A helical protein surface that mixes exposed hydrophobic side chains with charged ones poses a double problem: a binder has to displace water from the greasy parts without leaving nearby charges stranded. The site considered here, on a bacterial VRR-NUC domain-containing protein, was of this kind, and the binder was an 84-residue minibinder.

Target sequence: MRTSLARRRNVTPIEHDEQVMLIRWTRLATVAHPELDLLYAIPNGGERNKIIAAKLKAEGVRKGVPDLHLPVPRAGYCGLYVEMKRRKGGVVSEEQRVWIARLAEQGHRVEVCKGWEQARDVIVSYLAAA

Starting binder sequence: NRDAYRIPGYMEAARPPLAPFFASISPEEKKHALAILYNPGLITKRDVREEARRLGVSAAEVLAIEEPDAEVMQRLEDHVDRLR

A model of the two together, with the target as the first chain:
């Protein structure tokens, strides 16, 4: 059985695939960085079923919120948010830009990452900061 | 250069908590487990050489594994989850 960590040649993975690869990396990385156990995915929209979408909205799900949150303070930041994009053709929406700006105003570091490797590198750099 | 963004000292930190897992698997599975740590950049080629020597397996064979065994991957992830 093939693993999901294998990157197929000549295929641009969708955003979901990139996030899954990052999450699998973080599980293994917790052995050296236990604070990564606090990394979690934020529900942030995309449901097409109107009844389910209304329920999620009523429960507080907000469109445009970044995909991932690491609530670990570093270098004067309250924490790190990561917005995942596929390597090519990923677009930051207007709702996403508003959330990024508002979170930055509140002292969070917010990064848009194209592909899981870029997100990995941001997380490693963030955790290394004083 | 992907090697520039690896976790410094990962294998030093990980060797003790992962030792029971490595002791529980076959030599062939040990090669796959090292490849699982190497391929996403958690450990370096130097780490692979040193750990393969410790485990009695071929580092060259580890580095040649492009798609590690999915069952070994799952068992390693389960082991790590129990450490959390």
């Amino acid at each position: 059985m093939r693993t999901s960590l294998a990157r197929r040649r000549n295929v641009t993975p969708i955003e979901h695939d990139e996030q899954v690869m990052l999450i699998r990396w973080t599980r293994l990385a917790t052995v050296a960085h236990p604070e990564l156990d606090l990394l979690y995915a934020i529900p942030n929209g995309g449901e097409r079923n109107k009844i389910i979408a209304a329920k999620l909205k009523a429960e507080g799900v907000r469109k445009g919120v970044p995909d991932l949150h690491l609530p670990v303070p570093r270098a004067g930041y309250c924490g790190l948010y990561v917005e995942m994009k596929r390597r090519k053709g990923g677009v930051v929406s207007e709702e996403q830009r508003v959330w990024i700006a508002r979170l930055a105003e509140q002292g969070h570091r917010v990064e848009v990452c194209k592909g899981w490797e870029q997100a990995r590198d941001v997380i490693v750099s963030y955790l290394a900061a004083a | 250069n992907r090697d520039a963004y690896r976790i410094p000292g990962y294998m030093e930190a990980a060797r003790p908590p992962l030792a029971p897992f490595f002791a529980s698997i076959s030599p062939e599975e040990k090669k796959h487990a090292l490849a699982i740590l190497y391929n996403p950049g958690l450990i370096t080629k130097r780490d692979v050489r040193e750990e393969a020597r410790r485990l009695g397996v071929s580092a060259a064979e580890v580095l040649a594994i492009e798609e590690p065994d999915a069952e070994v991957m799952q068992r390693l992830e389960d082991h790590v989850d129990r450490l959390r």

The site centred on the target helix carrying R24, W25, R27, L28, A29, V31 and A32, with D37, W116, R120 and D121 nearby. All structures and outcomes below are computed predictions, with no affinity measurements behind them. Each variant was made from, and compared with, the parent sequence, meaning the best design up to that point.

## Variant 1: L42→D

Binder L42 sat in a loop and rested against target W25, L28 and A29. When it was mutated to aspartate, predicted affinity fell steeply, and the mutation was dropped. The binder could no longer be placed reliably on the target. A carboxylate is costly to strip of water, and this hydrophobic patch probably offered nothing in return.

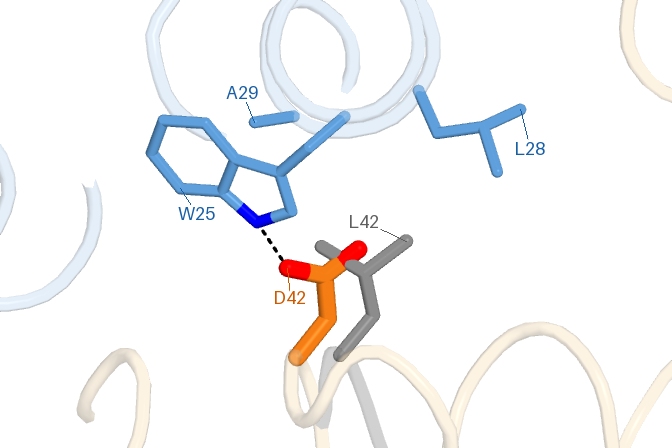
Binder L42→D beside target W25, L28 and A29, with the old side chain in gray, the new one in orange and target residues in blue. Each close-up shows one of several predicted models, with close polar atoms joined by dashes; only those that persist from model to model count as bonds in the text.

## Variant 2: A70→E

In helix 5 of the binder, A70 touched target T3. Glutamate at this position raised predicted affinity, and A70→E became part of the parent sequence. E70 formed a salt bridge with target R24, so the gain likely came from bringing a negative charge within reach of that arginine.

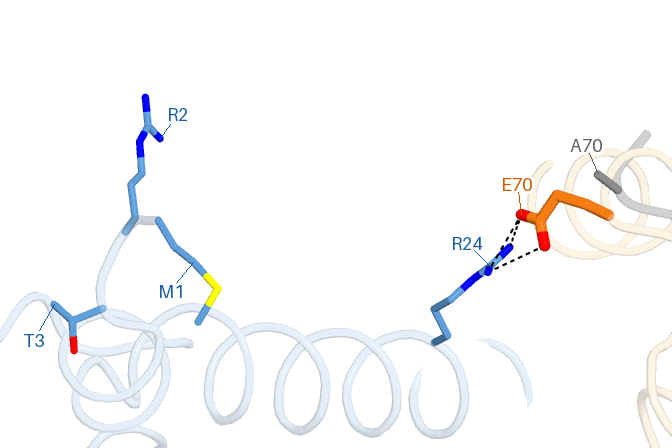
Binder A70→E with target M1, R2, T3 and R24.

## Variant 3: L42→P

Proline replaced the binder's loop leucine, which lay over target W25, L28 and A29. The fall in predicted affinity was large, so leucine stayed. P42 only grazed W25 and L28, while binder P40 picked up a contact with target M21 and lost its backbone hydrogen bond to target R120. Proline probably covered too little of the patch, and its constrained backbone may also have shifted the loop.

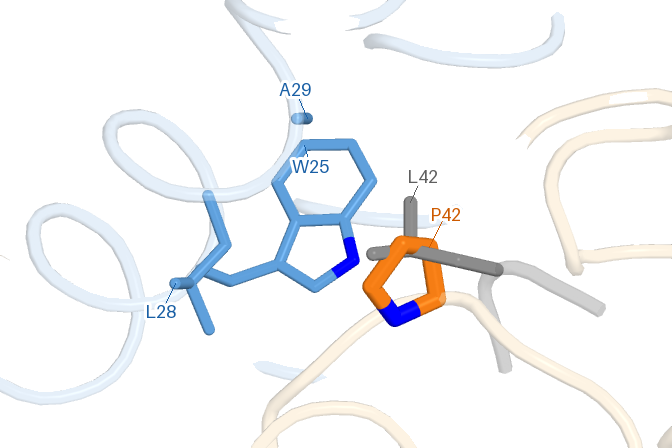
Binder L42→P near target W25, L28 and A29.

## Variant 4: A14→S

A14, in binder helix 1, leaned on target V31, and mutation to serine added a hydroxyl there. Predicted affinity fell, and alanine was retained. S14 still touched V31, and binder Y5 gained a contact with target R120, so the contacts did not explain the loss. Serine's polarity or its weaker preference for helices may have contributed.

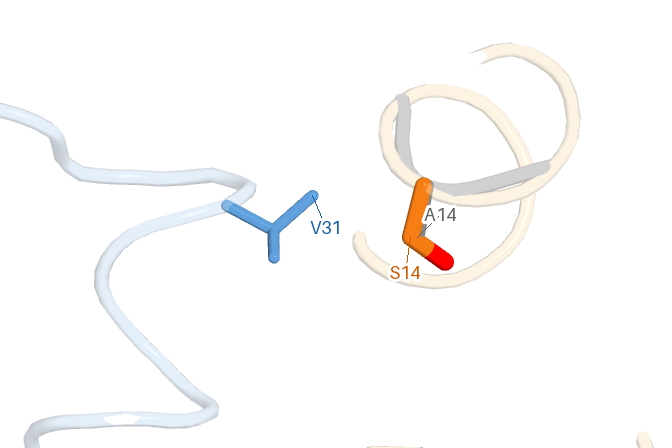
Binder A14→S beside target V31, with the old binder overlaid on the new pose.

## Variant 5: Y5→P

In the parent sequence, the binder's loop residue Y5 lay against target D121. Swapping it for proline left predicted affinity essentially unchanged, and the mutation was not carried forward. P5 had no lasting contact with the target, but binder R6 now formed a salt bridge with D121 and pressed against the like-charged target R120. Either the tyrosine contributed little, or these changes roughly cancelled.

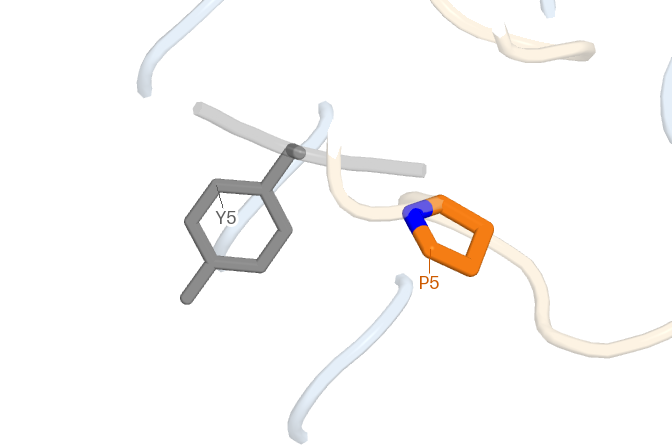
Binder Y5→P with the old binder overlaid on the new pose and no target residue close enough to draw.

## Variant 6: Y10→F

Y10 in binder helix 1 made a hydrogen bond to the backbone of target L28 and nestled among L28, A29, V31 and A32. Phenylalanine kept the ring and removed the hydroxyl. Predicted affinity dropped, so the parent sequence kept tyrosine. F10 still met A29, V31 and A32 but lost both the hydrogen bond and the packing with L28. Binder Y5 gained a contact with target R120, and binder E66 a salt bridge with target R9, but these apparently did not make up for the hydroxyl's anchoring role.

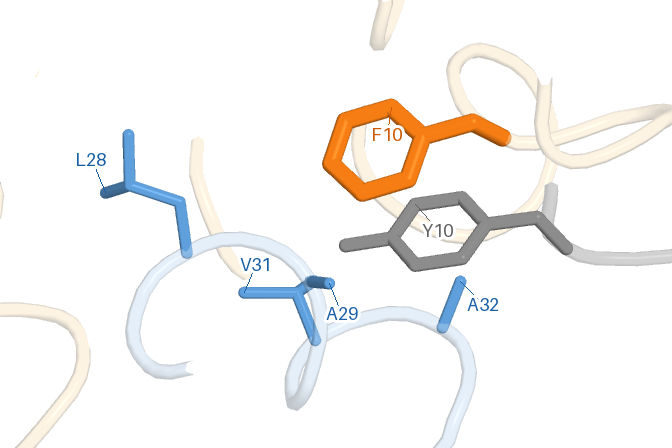
Binder Y10→F among target L28, A29, V31 and A32.

## Variant 7: E77→L

Binder E77, in helix 5, formed salt bridges with target R24 and R27 and also lay along R27. With leucine in its place, predicted affinity held about level, and the parent sequence stayed as it was. L77 made nonpolar contact with R24, R27 and L28, while binder M73 lost touch with R24. Exposed salt bridges often give only a modest net benefit, and the new packing plausibly substituted for them.

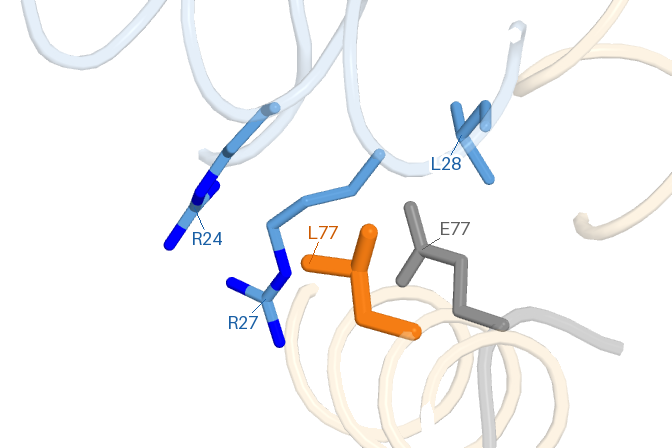
Binder E77→L facing target R24, R27 and L28.

## Variant 8: M73→E

This mutation put glutamate in place of M73, which rested on target R24 from binder helix 5. The result was lower predicted affinity, and methionine was kept. E73 made a salt bridge with R24 and a hydrogen bond to target S4, so the contacts alone did not account for the fall. One possibility is that another acid between binder E70 and E77 cost more in repulsion and lost hydration than it recovered.

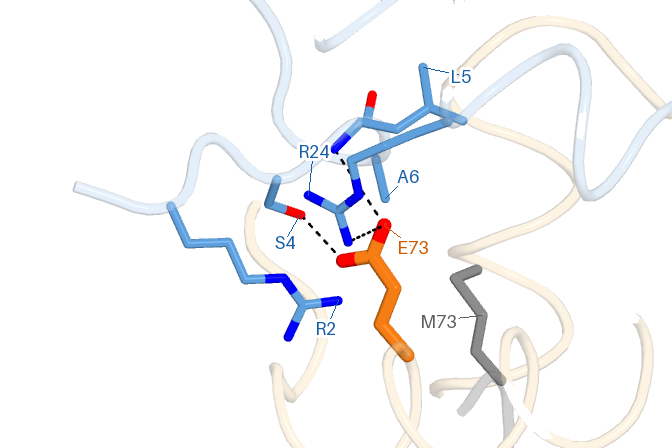
Binder M73→E with target R2, S4, L5, A6 and R24.

## Variant 9: R84→N

The binder's last residue, R84, lay against target D37 in a salt bridge, although it also sat near the positive target R27. Predicted affinity fell on mutation to asparagine, which was not adopted. N84 made a hydrogen bond to target T30 and no longer engaged D37. The salt bridge seemed to be worth more than the new hydrogen bond and the relief from repulsion together.

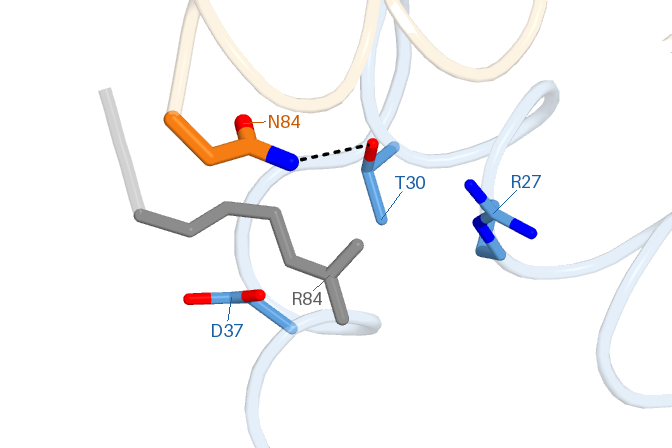
Binder R84→N near target R27, T30 and D37.

## Variant 10: R84→E

Here the charge was reversed at binder R84, the partner of target D37 and neighbour of target R27. This lowered predicted affinity, and arginine remained. Although glutamate could in principle have paired with R27, E84 found no stable partner. As with asparagine, losing the bridge to D37 was the likely cause, perhaps compounded by repulsion from that aspartate.

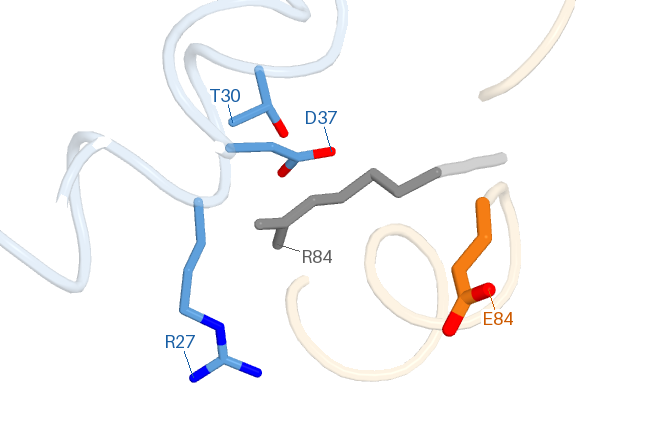
Binder R84→E near target R27, T30 and D37.

## Variant 11: E70→D

Binder E70 reached from helix 5 to form a salt bridge with target R24. Aspartate offered the same charge on a side chain shorter by one methylene. Predicted affinity went down, leaving glutamate in the parent sequence. D70 made no persistent contact with the target, which suggested that the charge helped only when it could reach the arginine.

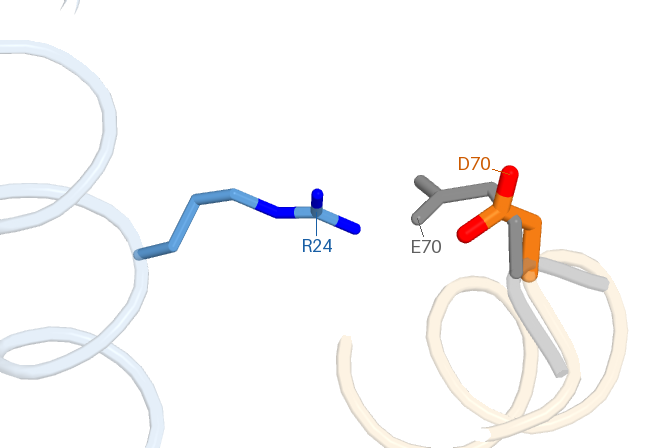
Binder E70→D with target R24.

## Variant 12: V80→G

V80 in binder helix 5 sat against target V31, and mutation to glycine removed its side chain. A sharp fall in predicted affinity followed, and the variant was set aside. No dependable model of the complex emerged. Glycine probably both removed a hydrophobic contact and loosened a helix that carried much of the interface.

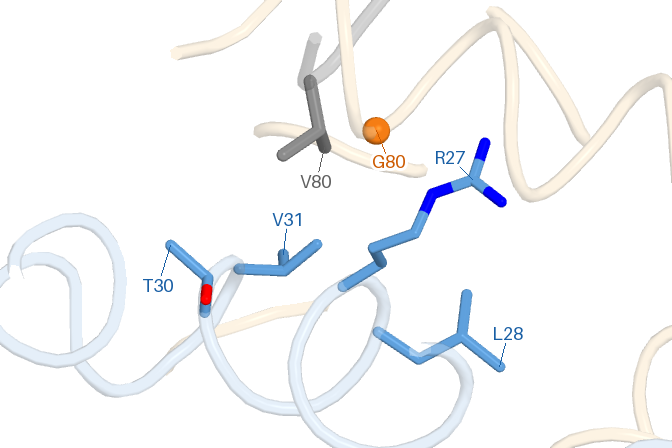
Binder V80→G beside target R27, L28, T30 and V31.

## Variant 13: V80→Y

The same binder valine, in contact with target V31, was exchanged for the much larger tyrosine. Predicted affinity declined, and valine was retained. Y80 touched target L28 as well as V31, but binder Y10 lost its contact with target A29. The ring may have fitted less comfortably than valine, which, taken with the glycine result, pointed to a preference for a compact hydrophobic side chain.

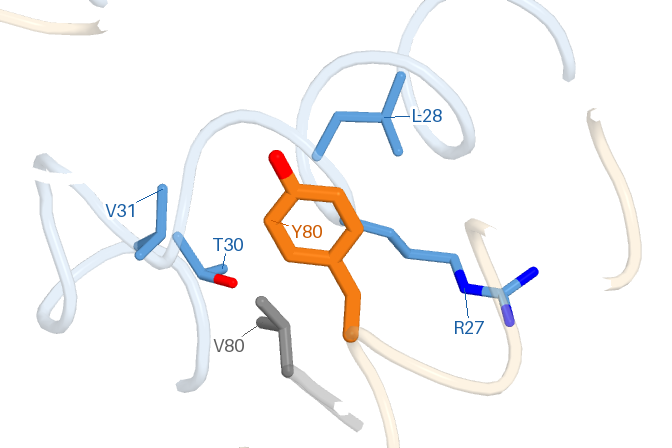
Binder V80→Y beside target R27, L28, T30 and V31.

## Variant 14: L42→W

Tryptophan was substituted for binder L42, the loop residue covering target W25, L28 and A29. Predicted affinity fell far below that of the parent sequence, which kept its leucine. The modelled binding arrangement was too uncertain to assign contacts. The indole was probably too bulky, and together with aspartate and proline it suggested that leucine's size and shape mattered along with its hydrophobicity.

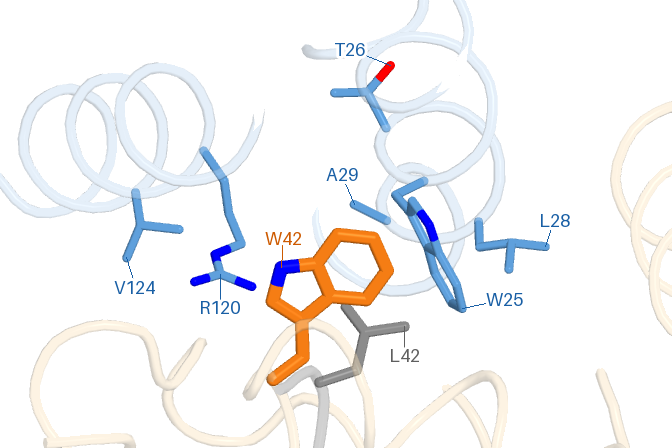
Binder L42→W with target W25, T26, L28, A29, R120 and V124.

## Variant 15: D81→K

D81 in binder helix 5 formed a salt bridge with target R27. Changing it to lysine reduced predicted affinity, so aspartate stayed. K81 held no steady contact, binder E77 stopped packing against R27, and binder Y5 gained a contact with target R120. The likeliest cause was the replacement of an attractive pair by like charges.

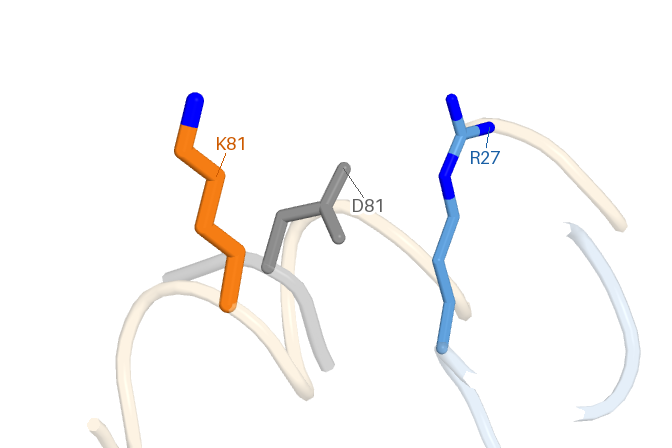
Binder D81→K with target R27.

## Variant 16: P40→F

In the parent sequence, P40 of binder helix 2 touched target W25 and W116, and its backbone made a hydrogen bond to target R120. With phenylalanine there, predicted affinity rose, and P40→F joined A70→E in the parent sequence. F40 preserved those contacts and extended to target M1, M21, R24 and L28. Elsewhere, binder M73 gained a contact with L28 and binder Y10 lost its contact with target A29. The ring probably filled a largely hydrophobic hollow that proline had only partly occupied.

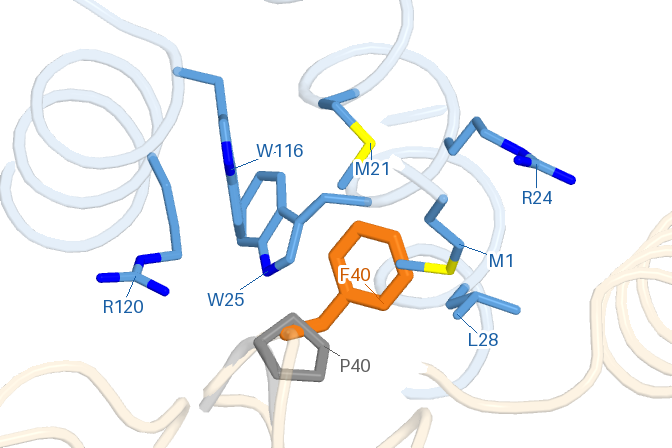
Binder P40→F among target M1, M21, R24, W25, L28, W116 and R120.

## Variant 17: F40→A

Binder F40, surrounded by target M1, M21, R24, W25, L28 and W116 and hydrogen-bonded through its backbone to R120, was trimmed to alanine. Predicted affinity dropped steeply, and phenylalanine was kept. The binder no longer settled into a well-defined position on the target. A methyl group presumably supplied neither the buried surface of phenylalanine nor the backbone rigidity of proline.

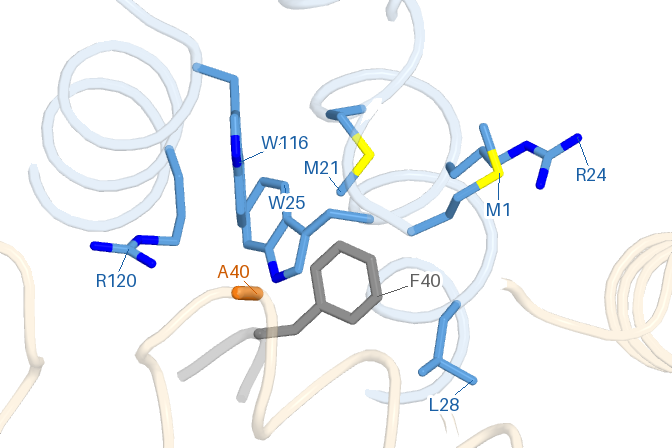
Binder F40→A among target M1, M21, R24, W25, L28, W116 and R120.

## The best design and what the target favored

The best design of the series carried A70→E and P40→F. Its predicted affinity was far above that of the starting binder, and its interface was modelled with confidence.

Final binder sequence: NRDAYRIPGYMEAARPPLAPFFASISPEEKKHALAILYNFGLITKRDVREEARRLGVSAAEVLAIEEPDEEVMQRLEDHVDRLR

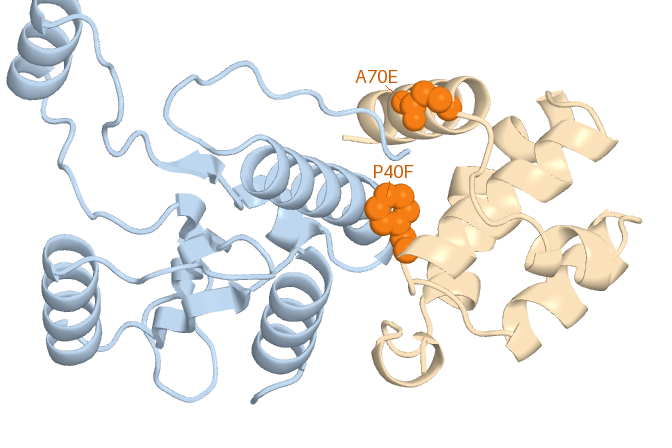
The whole final complex, with the target in pale blue, the binder in pale orange and the side chains that differ from the start as orange spheres.

The predictions favored closely fitted hydrophobic cover for the target helix from M21 to A32. On the binder, that meant phenylalanine at position 40 reaching toward target W25 and W116, leucine at 42 over target W25, L28 and A29, and compact nonpolar residues, V80 and A14, against target V31. Tyrosine was preferred at 10, where it made a hydrogen bond to the backbone of target L28. Binder I7, A13 and L76 also lined the interface but were not varied.

Around this core, the predictions favored complementary charges that could reach their partners: binder E70 with target R24, binder D81 with target R27, and binder R84 with target D37. Binder positions 5 and 77 each tolerated the one substitution tried. The changes predicted to be most damaging were aspartate, proline or tryptophan at 42, glycine at 80 and alanine at 40. The predictions also argued against serine at 14, tyrosine at 80, removing the hydroxyl at 10, shortening the acid at 70, adding an acid at 73, reversing the charge at 81 and giving up the positive charge at 84.